# A helical minibinder against a Planctomycetaceae thermal regulator

The binder covered a mixed surface on its target: helices bearing exposed tyrosines, next to strands and loops rich in arginine and lysine. The target was the lineage-specific thermal regulator protein from Planctomycetaceae, and the sequence used may be a single domain of it.

Target sequence: MTDKTSEKASIDKFDSQLMRGSLDLMILAVLDRDRQYGYSILQELRDASAEKVDLKAGTLYPILHRLEAEKLIRSKWDESTGRKRKWYELTKAGHKRLQQQAQTWHAYVNCIQSLLPPSLAQPLPAT

Starting binder, 64 residues: MTTRERLLRKFGPDAAEAYDEFKSLAKSMPPEYREELVDFVEDALENKDPALLHDFVAELRAAQ

The binder's third helix supplied most of the starting interface, while its fourth lay against target Tyr39 and Lys56 to Gly58. All structures and effects on binding described here came from computational prediction, not from experiment. A script chose the mutations, and each design was built on and compared with the best one so far, called the template.

## The periphery and the tyrosine patch

The first design changed binder His54, a helix 4 residue with no steady target contact, to Tyr. It came out level in the prediction, and the template was unchanged. The tyrosine found no lasting partner either.

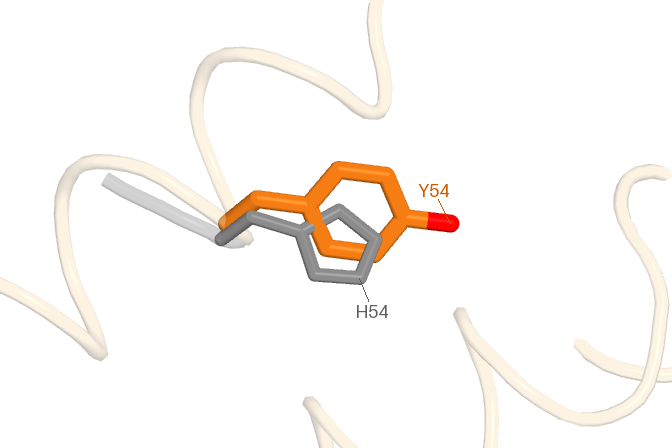
Binder His54 to Tyr, with the old side chain gray and the new one orange; target residues, blue in close-ups, were too distant to be drawn. The close-ups each come from a single predicted structure, whose polar contacts are dashed; the description keeps to bonds found in a majority of the models.

Binder Glu42, which rested against target Arg83 from helix 3, was changed to Gln. Predicted binding was about the same, so Glu stayed. Glutamine made the same contact, suggesting that the charge mattered little in this template.

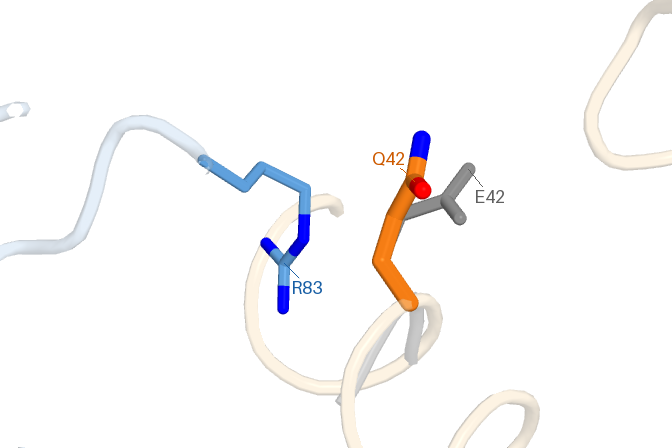
Binder Glu42 to Gln, beside target Arg83.

Binder Phe40, in the middle of helix 3, sat among target Tyr39, Leu42, Ala57 and Tyr61. Its mutation to Arg was predicted to impair binding severely and was dropped. The binder could no longer be placed with confidence, probably because a charged group suited this largely nonpolar pocket poorly.

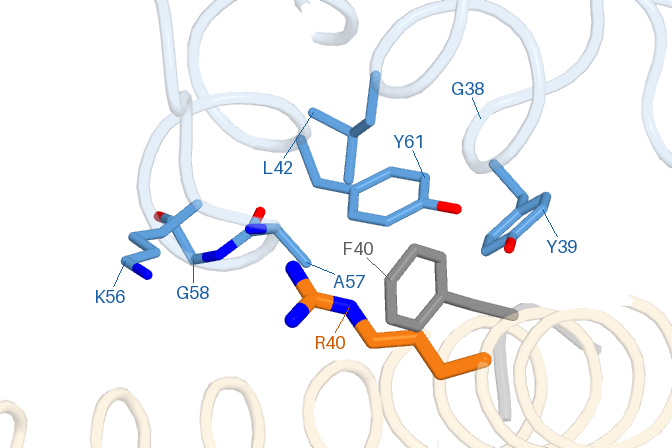
Binder Phe40 to Arg, laid onto the template's pose among target Tyr39, Leu42, Ala57 and Tyr61.

In the same pocket, binder Phe40 was changed to Pro. This design underperformed in silico and was set aside. Its placement was also uncertain, but proline would be expected to leave the pocket unfilled and, lacking a backbone amide hydrogen, to disturb the helix.

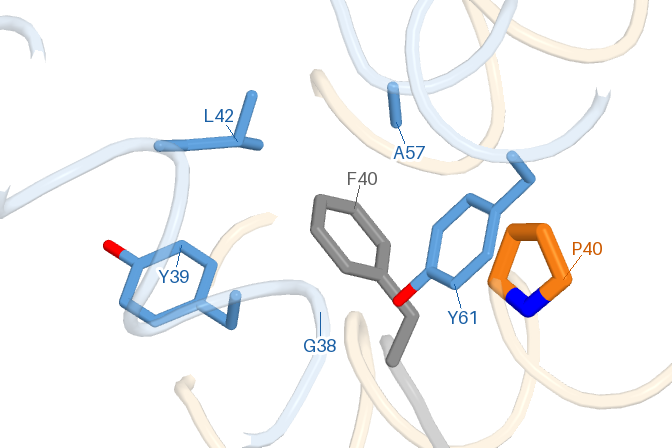
Binder Phe40 to Pro, with target Tyr39, Leu42, Ala57 and Tyr61.

## The basic loop and the neighbourhood of target Tyr39

Binder Asp39 on helix 3 touched target Trp77 and Arg85 and formed a salt bridge with Arg83. Changing it to Glu was predicted to improve binding, and this became the template. Glutamate kept the Trp77 contact and the salt bridge and added a backbone hydrogen bond with Arg83. Its extra methylene may have allowed an easier fit against the basic loop.

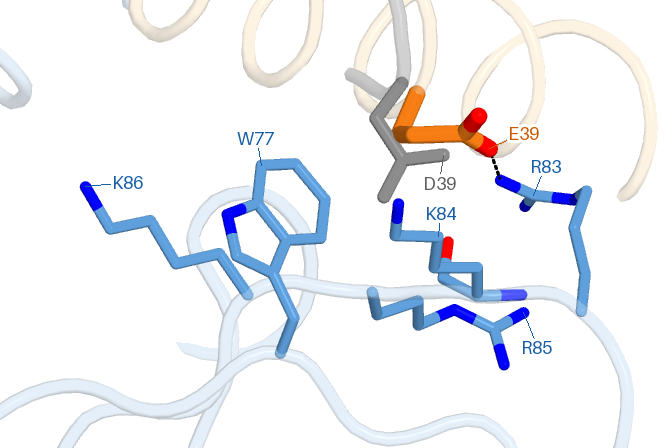
Binder Asp39 to Glu, near target Trp77 and Arg83 to Lys86.

The next design combined binder Ser28 to Gly, at a helix 2 position without steady target contact, and Leu52 to Ile, where helix 4 met target Tyr39. It came out ahead in the prediction, and both mutations were carried forward. Gly28 remained out of contact and Ile52 still met Tyr39, so the contacts did not explain the gain, and neither mutation could be credited alone.

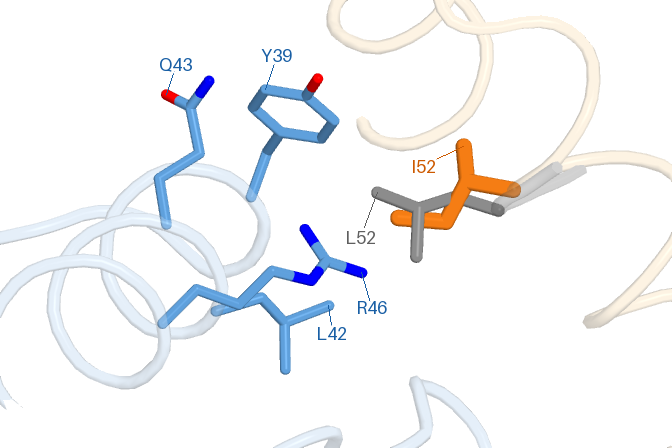
Binder Leu52 to Ile, with target Tyr39, Leu42, Gln43 and Arg46.

Binder Phe40, in its pocket, was changed to Leu together with Asn47 to His, further along helix 3 against target Tyr39. The pair fell far behind in the prediction and was discarded. His47 kept the Tyr39 contact and hydrogen-bonded to target Tyr37, but Leu40 reached only target Tyr61. An underfilled pocket seemed the likely cause, although this design did not separate the mutations.

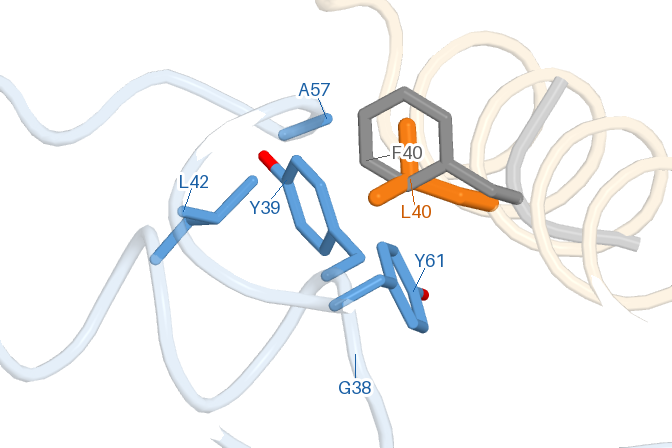
Binder Phe40 to Leu, among target Tyr39, Leu42, Ala57 and Tyr61.

## Behind the interface and along its flanks

Binder Leu7, on helix 1 with no steady target contact, was changed to Ala. The design outperformed the template in silico and replaced it. Ala7 made no contact either, but binder Glu32 gained a salt bridge with target Lys86, and binder Phe56 lost contact with target Gly58. The effect was presumably indirect, perhaps a small shift in how the binder's helices settled together.

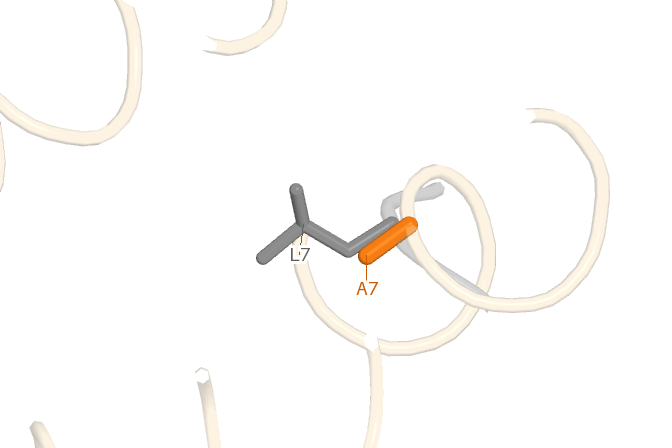
Binder Leu7 to Ala, with no target residue near enough to be drawn.

Binder Glu39, now touching target Trp77 and Lys84 and bonded to Arg83, was returned to Asp. The reversal was predicted to destabilize the complex, so Glu stayed. Aspartate retained only the Arg83 salt bridge, and the bridges from binder Glu32 to target Lys86 and binder Asp55 to target Lys56 disappeared. With charge unchanged, the difference probably lay in reach.

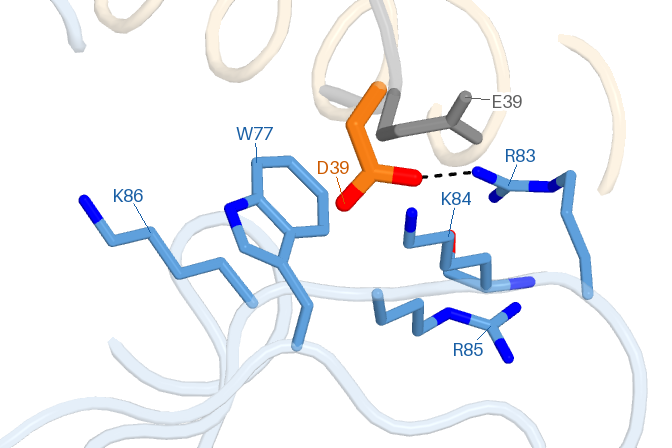
Binder Glu39 to Asp, near target Trp77, Arg83 and Lys84.

On the other flank, binder Ile52 leaned on target Tyr39 and was changed to Phe. This came out behind in the prediction and was not kept. The ring also touched Tyr39, so the contacts offered no clear explanation, though it may have been too bulky for the site.

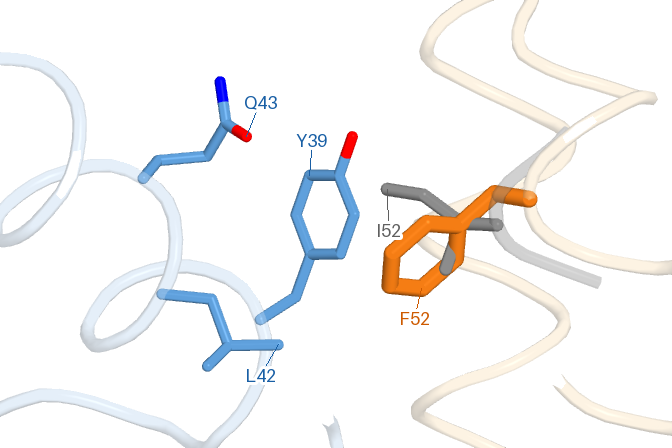
Binder Ile52 to Phe, with target Tyr39, Leu42 and Gln43.

## Along the target helix from Ala57 to His65

Binder Phe40, lodged between target Tyr39 and Tyr61, was next changed to Leu on its own. The design underperformed by a wide margin in silico, and Phe was retained. Leucine touched only Tyr39, and gains elsewhere, including a salt bridge from binder Glu42 to target Arg83, did not compensate. Hydrophobicity alone was apparently insufficient without a ring to span the pocket.

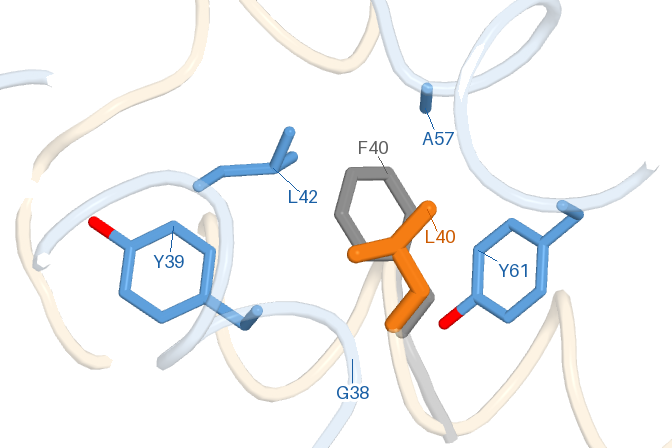
Binder Phe40 to Leu, with target Gly38, Tyr39, Leu42, Ala57 and Tyr61.

Another design paired binder Tyr33 to Trp with Phe56 to Ser. Tyr33, on helix 3, had touched target Tyr61 and His65, and Phe56, on helix 4, target Ala57. The combination was predicted to destabilize the complex greatly and was dropped. Trp33 lay against target Pro62 and His65, hydrogen-bonding to the latter, while Ser56 hydrogen-bonded to the Ala57 backbone. These bonds may not have repaid the lost packing on Tyr61 and Ala57, but the blame could not be assigned to either mutation.

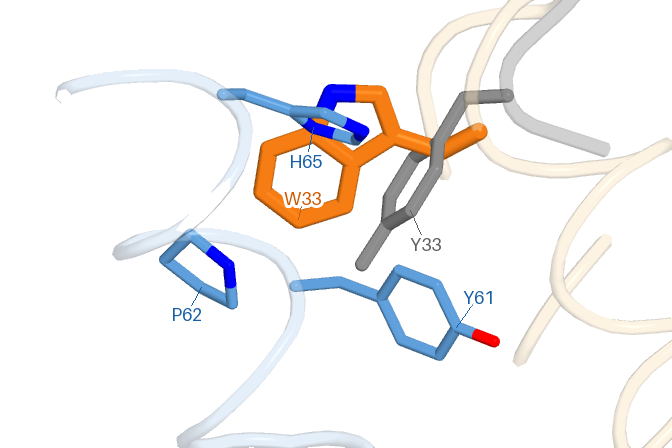
Binder Tyr33 to Trp, beside target Tyr61, Pro62 and His65.

Binder Phe56, still against target Ala57, was then changed to Leu. It came out ahead in the prediction and entered the template. Leucine only grazed Ala57, and contacts shifted along helix 3: binder Glu36 packed against target His65 but lost its hydrogen bond to target Tyr88, while binder Glu42 gained a salt bridge to target Arg83 as binder Glu39 lost its own. A smaller nonpolar side chain may have let the binder settle differently, though the local contact did not explain the gain.

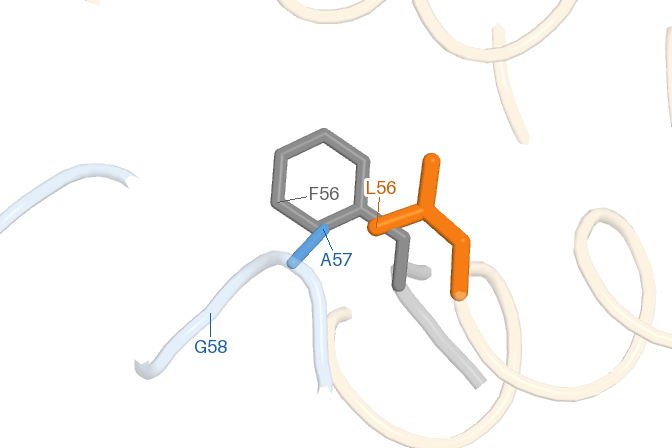
Binder Phe56 to Leu, near target Ala57 and Gly58.

## The rim around target Tyr39

Binder Glu39 to Asp was combined with Ile52 to Phe. In this template Glu39 touched target Trp77 and Arg85 and hydrogen-bonded to the Lys86 backbone, while Ile52 just brushed target Tyr39 and Arg46. The pair was predicted to impair binding and was not adopted. Asp39 kept those contacts and added a bridge to target Arg83. Phe52 spread over target Tyr39, Leu42 and Gln43, but binder Asp49 lost its salt bridge with target Arg46, a possible cost of crowding.

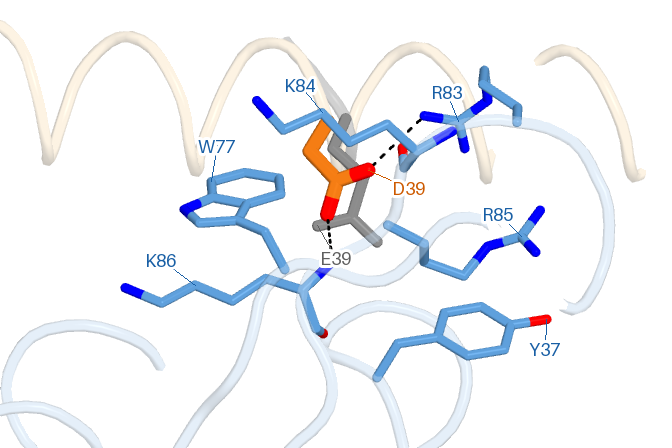
Binder Glu39 to Asp, with target Trp77, Arg83, Arg85 and Lys86.

Binder Asn47 to His was also paired with Ile52 to Phe, replacing two neighbours of target Tyr39. This design underperformed in silico, leaving the template in place. His47 stayed on Tyr39, and Phe52 contacted target Tyr39, Leu42 and Arg46. The bridge from binder Asp49 to Arg46 was again lost, which suggested that the ring disturbed this edge, though His47 could have contributed.

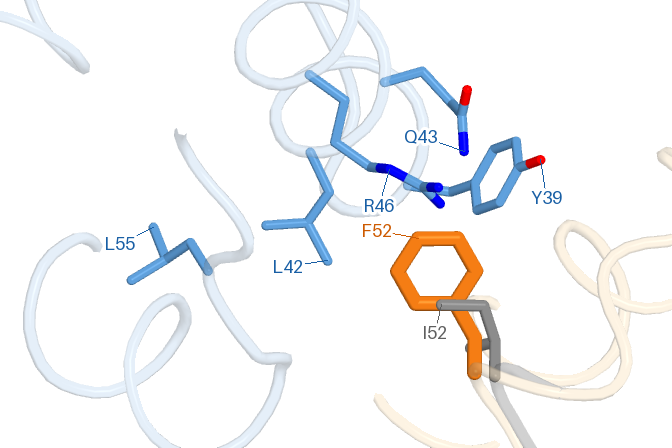
Binder Ile52 to Phe, among target Tyr39, Leu42, Gln43 and Arg46.

Binder Ala44, whose methyl group met target Tyr39 from helix 3, was changed to Trp. The design came out far behind in the prediction and was rejected. No reliable binding arrangement emerged, most likely because an indole could not fit where the two helices approached so closely.

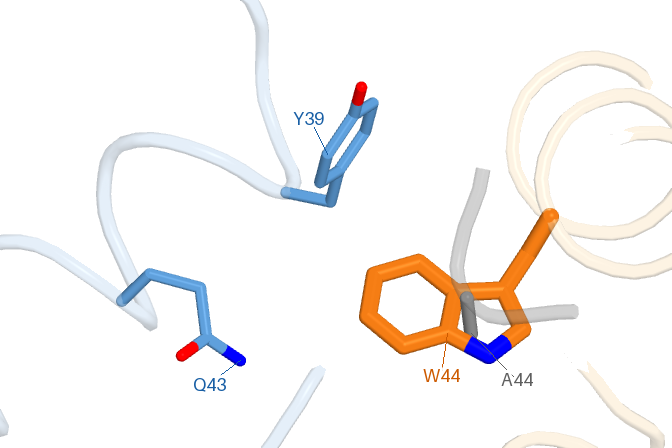
Binder Ala44 to Trp, beside target Tyr39 and Gln43.

## The central pocket and its polar neighbours

Binder Phe40, by now touching target Gly38, Tyr39, Leu42, Ala57 and Tyr61, was changed to Trp. Binding was predicted to be strongly impaired, so Phe remained. The indole reached target Leu60 and Leu64 but left Tyr39 and Leu42, and binder Glu36 lost its hold on target His65. The larger ring probably sat differently and displaced neighbouring contacts.

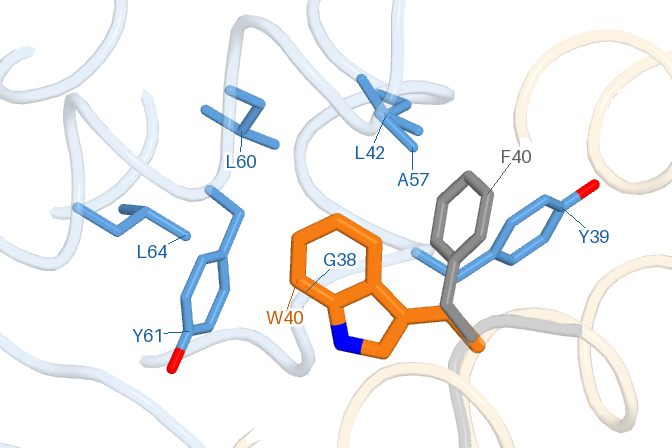
Binder Phe40 to Trp, with target Tyr39, Leu42, Leu60, Tyr61 and Leu64.

Binder Asp43 on helix 3, which touched target Tyr37 and Tyr39 and formed salt bridges with Arg83 and Arg85, was changed to Glu. The prediction was essentially unchanged, and Asp stayed. Glutamate kept the same partners, perhaps because the flexible arginines could accommodate either length.

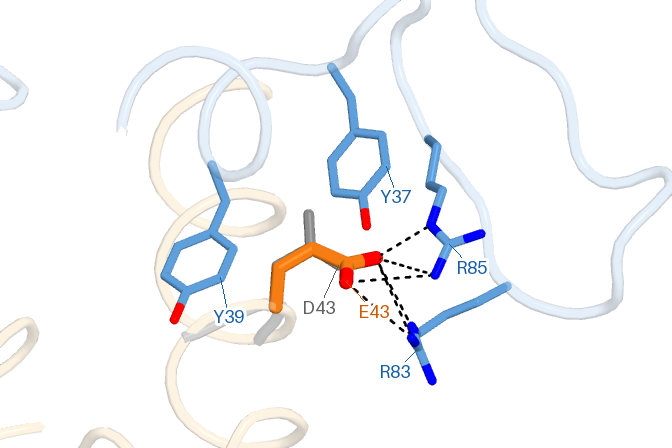
Binder Asp43 to Glu, with target Tyr37, Tyr39, Arg83 and Arg85.

Binder Glu36 on helix 3 lay against target Tyr61 and Trp77, hydrogen-bonded to His65 and paired with Lys86. Its mutation to Asn was predicted to destabilize the complex severely and was not kept. Asparagine touched only Tyr61, and binder Tyr33 also lost contact with target His65. The shorter, neutral side chain probably could not link these partners, though the effects of length and charge were not separated.

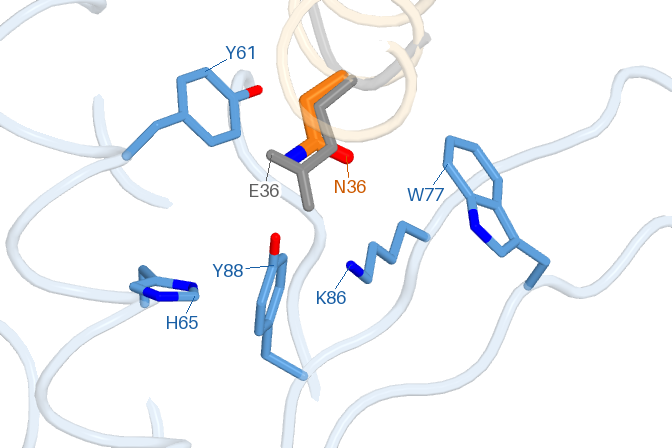
Binder Glu36 to Asn, among target Tyr61, His65, Trp77, Lys86 and Tyr88.

## The whole interface

The best design carried binder Leu7 to Ala, Ser28 to Gly, Asp39 to Glu, Leu52 to Ile and Phe56 to Leu. It came out far ahead of the starting binder in the prediction, with a confidently modelled interface.

Final binder: MTTRERALRKFGPDAAEAYDEFKSLAKGMPPEYREELVEFVEDALENKDPAILHDLVAELRAAQ

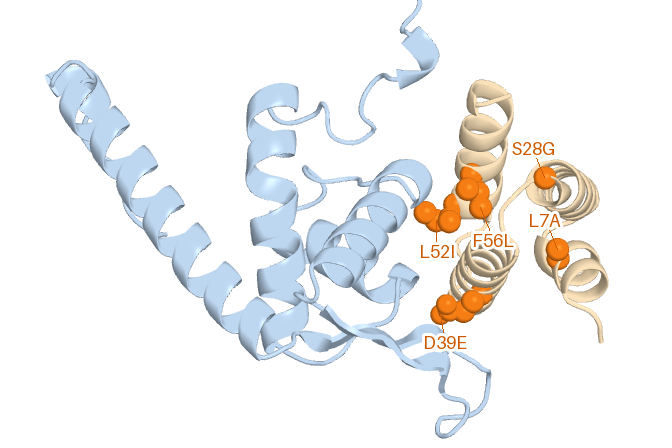
The final complex, with the target pale blue, the binder pale orange and the side chains that differ from the start as orange spheres.

The predictions favored a binder helix with a closely fitted nonpolar centre and acidic surroundings. Binder Phe40 carried that centre, spanning the pocket between target Tyr39 and Tyr61, where Leu, Trp, Arg and Pro all fared worse. Beside it, Ala was strongly preferred to Trp at binder position 44. Binder Glu36 provided the polar anchor to target His65 and Lys86. Facing the target's basic loop, Glu was favored over Asp at binder position 39, either acid served at 43, and 42 tolerated neutral Gln.

On binder helix 4, the predictions preferred aliphatic side chains to Phe, with Ile at 52 and Leu at 56. Away from the interface they favored binder Ala7, while Gly28 was tested only alongside Ile52. The changes to avoid, by these predictions, were replacing binder Phe40, trading Glu36 for a short neutral residue, adding bulk against target Tyr39 at binder positions 44 or 52, and combining binder Trp33 with Ser56.